# Nanobody variants against L-ectoine synthase

A tyrosine on a strand of bacterial L-ectoine synthase, just past a proline-glycine loop, marked the site studied here with a 126-residue nanobody. All structures and binding outcomes were computed, not measured.

Target: MSVDRIAWSRVEDVPTIELKPGIEYSHRLITQEGQGSSFSFHITSIAAGFEHEARGDGEHESVLYCLHGGSTQTLPDGTVHEFRPGDAVYLPREHEYHHAVGPAGLVMAVSCTPSR

Starting nanobody: QVQLVESGGALVQPGGSLRLSCAASGFTISTYPMVWYRQAPGKEREWVAAISSRSGSTTYEDSVKGRFTISRDDARNTVYLQMNSLKPEDTAVYYCAAFKERRPLKGIVVLTPDHWGQGTQVTVSS

Numbering is sequential along each chain rather than by an antibody scheme. Each swap was made on the parent, the best design up to that point.

1. Valine 109 in the binder's CDR3 was swapped to serine. The starting design could not be placed reliably on the target, so the valine's contacts were unknown. The prediction was that binding hardly changed. The serine variant was equally hard to place, revealing little about this position, and the parent stayed.

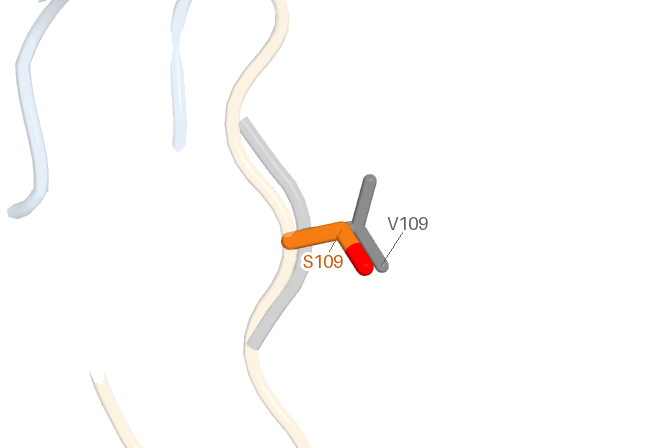
Valine 109 to serine, with the old side chain gray and the new one orange; target residues, blue in other close-ups, were too distant to draw. Each close-up shows one of several predicted models, with close polar atoms joined by dashes; the discussion ignores those that don't recur across predictions.

2. Isoleucine 108 in CDR3, also without assignable contacts, was swapped to leucine. So edited, the binder was expected to bind less strongly, and the swap was dropped. Leucine branches farther from the backbone, but no dependable model showed why that might matter.

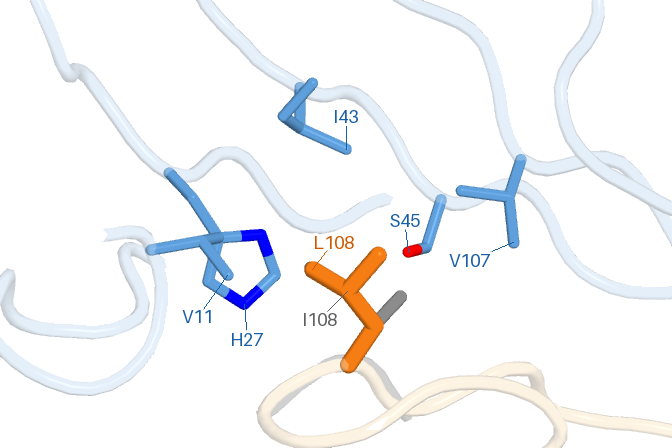
Isoleucine 108 to leucine, with target Val11, His27, Ile43, Ser45 and Val107.

3. Lysine 106 in CDR3, whose partners were likewise unknown, was swapped to proline. The variant's affinity was estimated to be higher than the parent's, and it became the new parent. The binder now took up a defined position, with Pro106 grazing target Val11 and Glu12 on a helix. Such light contact suggested that proline helped mainly by restricting the loop's shape.

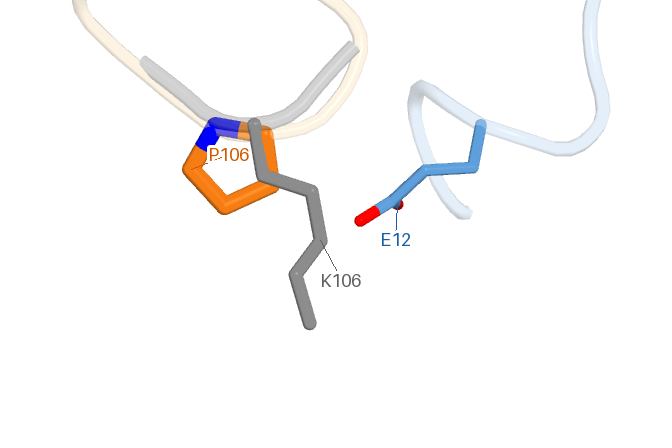
Lysine 106 to proline, with target Glu12.

4. Serine 52 in CDR2, which just reached target Pro21, was swapped to alanine. In the model this probably made no difference to binding, and serine stayed. Ala52 brushed target Gly22 instead, so the hydroxyl apparently contributed little in this parent.

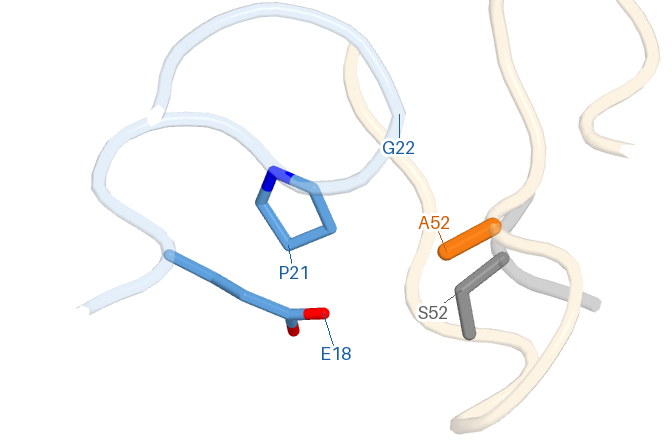
Serine 52 to alanine, with target Glu18, Pro21 and Gly22.

5. Phenylalanine 99 in CDR3, resting against target Ala47, was swapped to methionine. Predicted binding came out about the same, and the parent was retained. Met99 only skimmed target Ala47 and Ala48, suggesting that either hydrophobic side chain could serve beside these small residues.

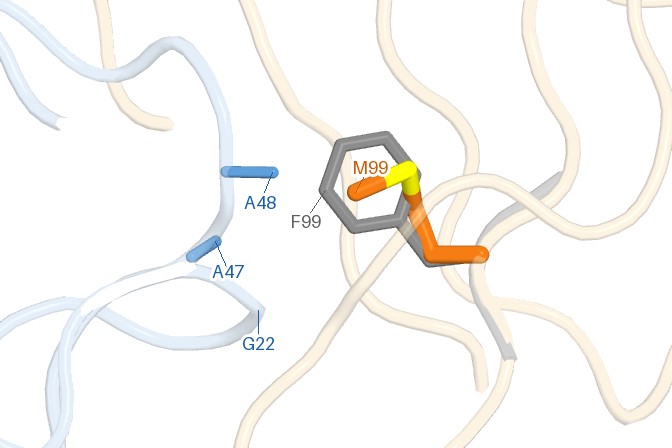
Phenylalanine 99 to methionine, with target Gly22, Ala47 and Ala48.

6. Proline 33 in CDR1, in faint contact with target Gly22, was swapped to alanine. The edited binder was expected to bind more strongly and became the parent. Ala33 kept the same faint contact, but binder Ala50 now packed against target Gly22, and binder Ser52 and Ser55 hydrogen-bonded to target Glu18. Removing the rigid ring may have let neighbouring CDR2 settle onto the target.

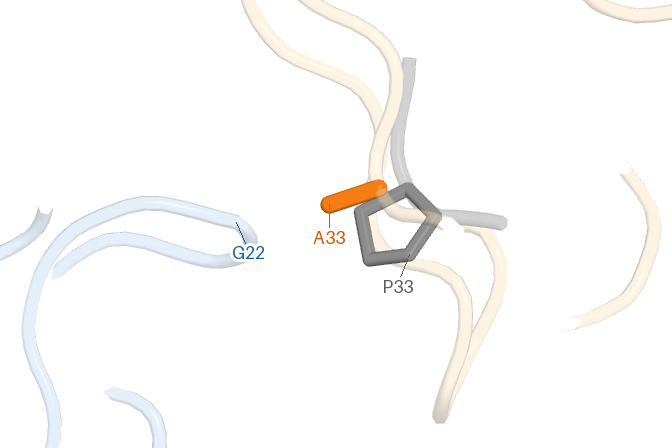
Proline 33 to alanine, with target Gly22.

7. Arginine 54 in CDR2, lightly touching target Glu18 and Tyr25, was swapped to asparagine. Estimated affinity fell below the parent's, so arginine stayed. Asn54 found no lasting partner, and the Ala50 packing and serine hydrogen bonds gained in trial 6 disappeared. The long, positive side chain may have helped hold CDR2 near the target's glutamate.

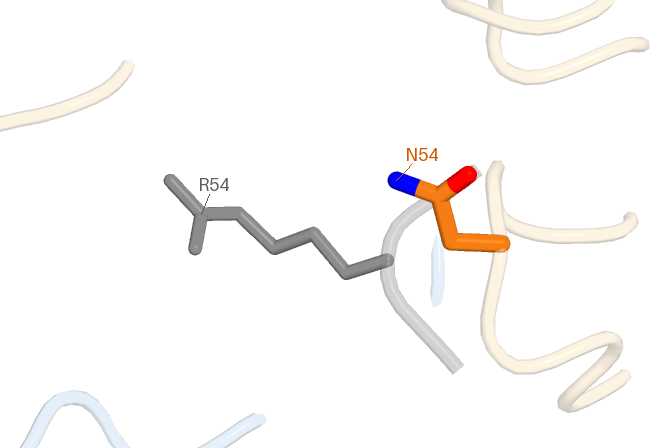
Arginine 54 to asparagine, with the old binder overlaid on the new pose and no target residue near enough to draw.

8. Serine 52, by now hydrogen-bonded to target Glu18 and packed against target Pro21, was swapped to arginine. This probably impaired binding, according to the calculation, and was not kept. Arg52 formed a salt bridge with target Glu18 and lay against Pro21 and Gly22, but binder Ala50 and Phe99 lost their packing and Ser55 its hydrogen bond. The added bulk seemed to cost more than the charge pair returned.

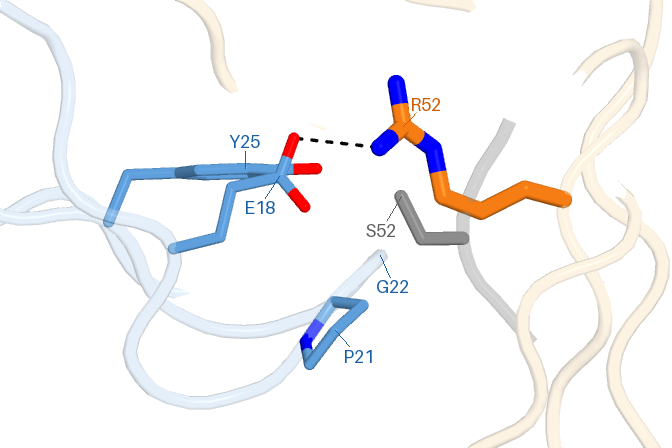
Serine 52 to arginine, with target Glu18, Pro21, Gly22 and Tyr25.

9. Isoleucine 108, now nestled among target Val11, His27, Ile43 and Val107, was swapped to valine. The prediction was enhanced binding, and the swap was carried forward. Val108 kept the same partners, while binder Arg54 came to rest on target Glu18. Together with the leucine result on an earlier parent, this suggested that the largely hydrophobic patch preferred a compact, beta-branched side chain.

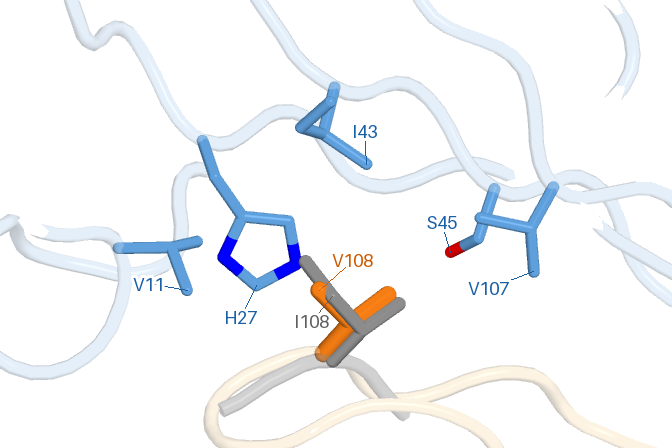
Isoleucine 108 to valine, with target Val11, His27, Ile43, Ser45 and Val107.

10. Valine 110 in CDR3, seated against target Ser45, Gly105 and Val107, was swapped to tryptophan. With this change the binder was expected to bind far less strongly, and valine stayed. The complex could no longer be modelled reliably, likely because the indole was too large for the space valine had filled.

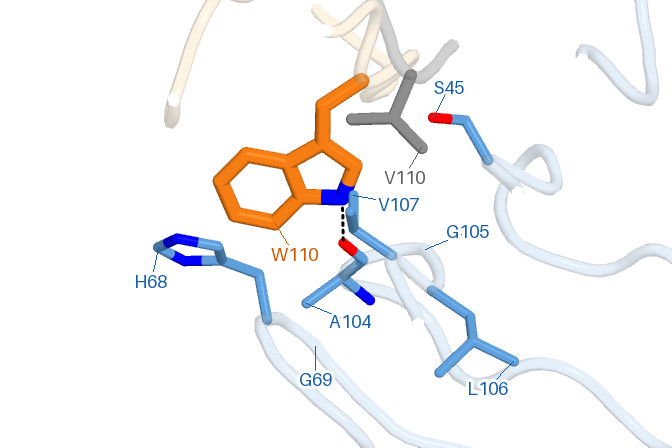
Valine 110 to tryptophan, with target residues including Ser45, His68, Gly105 and Val107.

11. Serine 55 in CDR2, a hydrogen-bond partner of target Glu18, was swapped to tyrosine. The variant's estimated affinity was far below the parent's, and it was set aside. Tyr55 made no stable contact, binder Ser52 and Arg54 lost their hold on target Glu18, and binder Pro106 no longer packed against target Glu12. A hydroxyl at the end of a large ring apparently could not replace one close to the backbone.

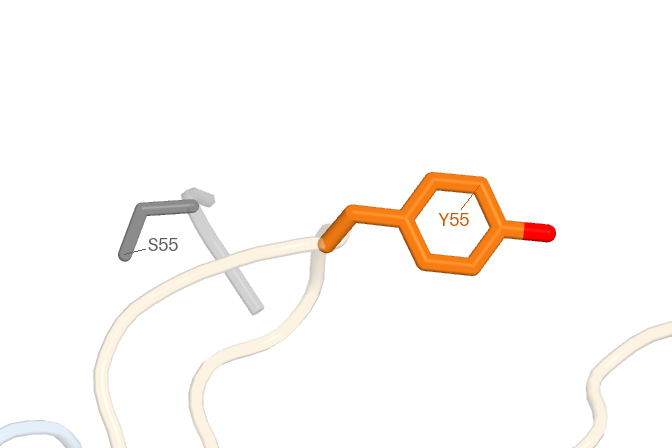
Serine 55 to tyrosine, with the old binder overlaid on the new pose and no target residue within drawing range.

12. Leucine 111 in CDR3 was swapped to tyrosine. The leucine lay against target Gly22, Tyr25 and Ala47, its backbone hydrogen-bonded to that of target Ala48. The model indicated that the swap probably weakened binding, so leucine stayed. Tyr111 kept the backbone bond but packed only against target Tyr25, and binder Arg54 lost its packing against target Glu18. The flat ring presumably fitted less well between the small loop residues.

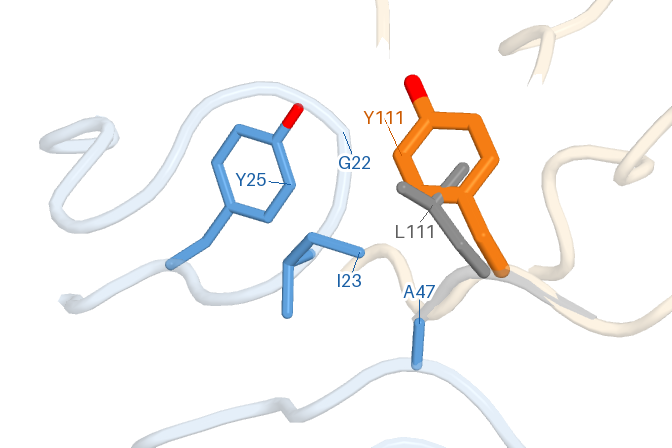
Leucine 111 to tyrosine, with target Gly22, Ile23, Tyr25 and Ala47.

13. Proline 106, resting on target Glu12, was swapped back to lysine. The prediction was greatly reduced binding, and proline was retained. The binder again lacked a reliable placement, even though lysine could in principle pair with the glutamate. As in trial 3, loop shape seemed to matter more than charge.

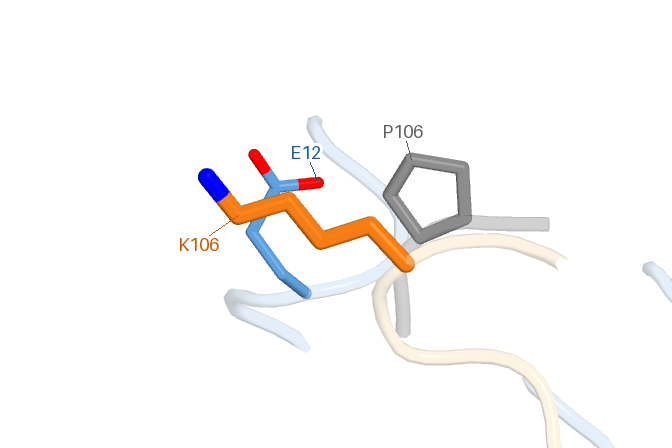
Proline 106 to lysine, with target Glu12.

14. Arginine 54, now lying against target Glu18, was swapped to proline. The resulting binder was expected to bind much more weakly and was discarded. Pro54 had no persistent contact, binder Ser52 and Ser55 lost their bonds to target Glu18, and Ser52 also lost its packing against target Pro21. Like asparagine, proline lacked arginine's reach and charge, and it may also have distorted CDR2.

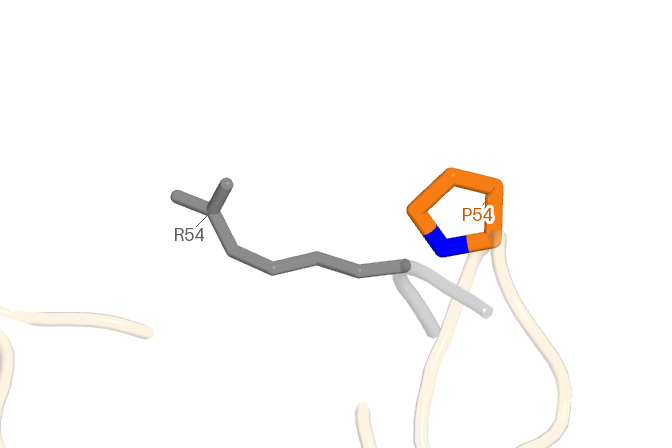
Arginine 54 to proline, with the old binder overlaid on the new pose and no target residue close enough to show.

15. Serine 57 in CDR2, packed against target Pro21, was swapped to glycine. Affinity was estimated to exceed the parent's, and the swap was kept. Gly57 only grazed target Pro21, while the binder's framework Trp47 exchanged packing against target Ile23 for a hydrogen bond to the backbone of target Glu51. A smaller, more flexible residue may have allowed the binder to reseat.

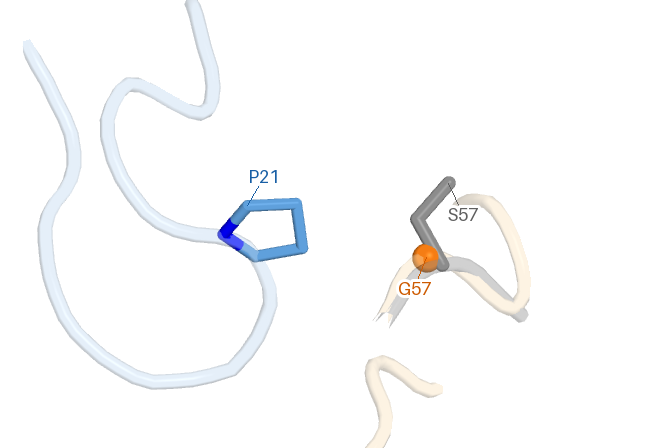
Serine 57 to glycine, with target Pro21.

16. Proline 104 in CDR3, which leaned on target His68, was swapped to glutamate. By the calculation this probably impaired binding severely, and proline stayed. Glu104 scarcely reached His68. Binder Leu111 gained contact with target Ile23, but binder Leu105 lost its packing against target Leu67, as did binder Val110 against target Ser45 and Gly105. The spread of these losses suggested that proline had braced the loop.

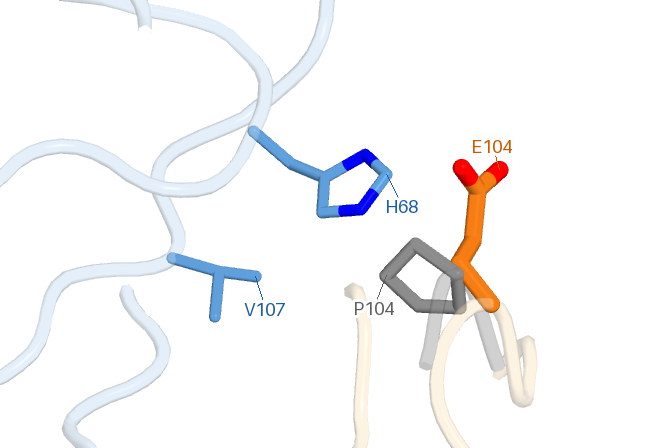
Proline 104 to glutamate, with target His68 and Val107.

The best design came from trial 15 and combined proline 33 to alanine, serine 57 to glycine, lysine 106 to proline and isoleucine 108 to valine. It ranked far above the start in predicted binding, with a confidently modelled interface.

Best design: QVQLVESGGALVQPGGSLRLSCAASGFTISTYAMVWYRQAPGKEREWVAAISSRSGGTTYEDSVKGRFTISRDDARNTVYLQMNSLKPEDTAVYYCAAFKERRPLPGVVVLTPDHWGQGTQVTVSS

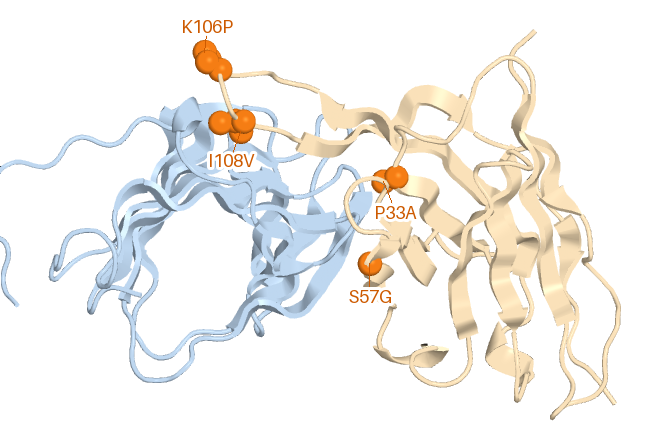
The whole final complex, with the target pale blue, the binder pale orange and side chains that differ from the start as orange spheres.

The predictions favored a binder that laid a firmly shaped, mostly aliphatic CDR3 across the target's strands. That meant prolines at 104 and 106, by target His68 and Glu12, compact valines at 108 and 110, both against target Val107, and leucine at 111 against target Tyr25. Backbone hydrogen bonds joined binder Gly107, Val109 and Leu111 to target His27, Ser45 and Ala48, respectively. Position 99 accepted phenylalanine or methionine.

In CDR2 they favored small hydrogen-bond donors at 52 and 55 and arginine at 54, gathered around target Glu18, while CDR1 Ala33 and CDR2 Gly57 suited the target's Pro21-Gly22 loop. They disfavored bulky residues at binder positions 52, 55 and 110, leucine at 108, tyrosine at 111, asparagine or proline at 54, and charged replacements for the prolines at 104 and 106.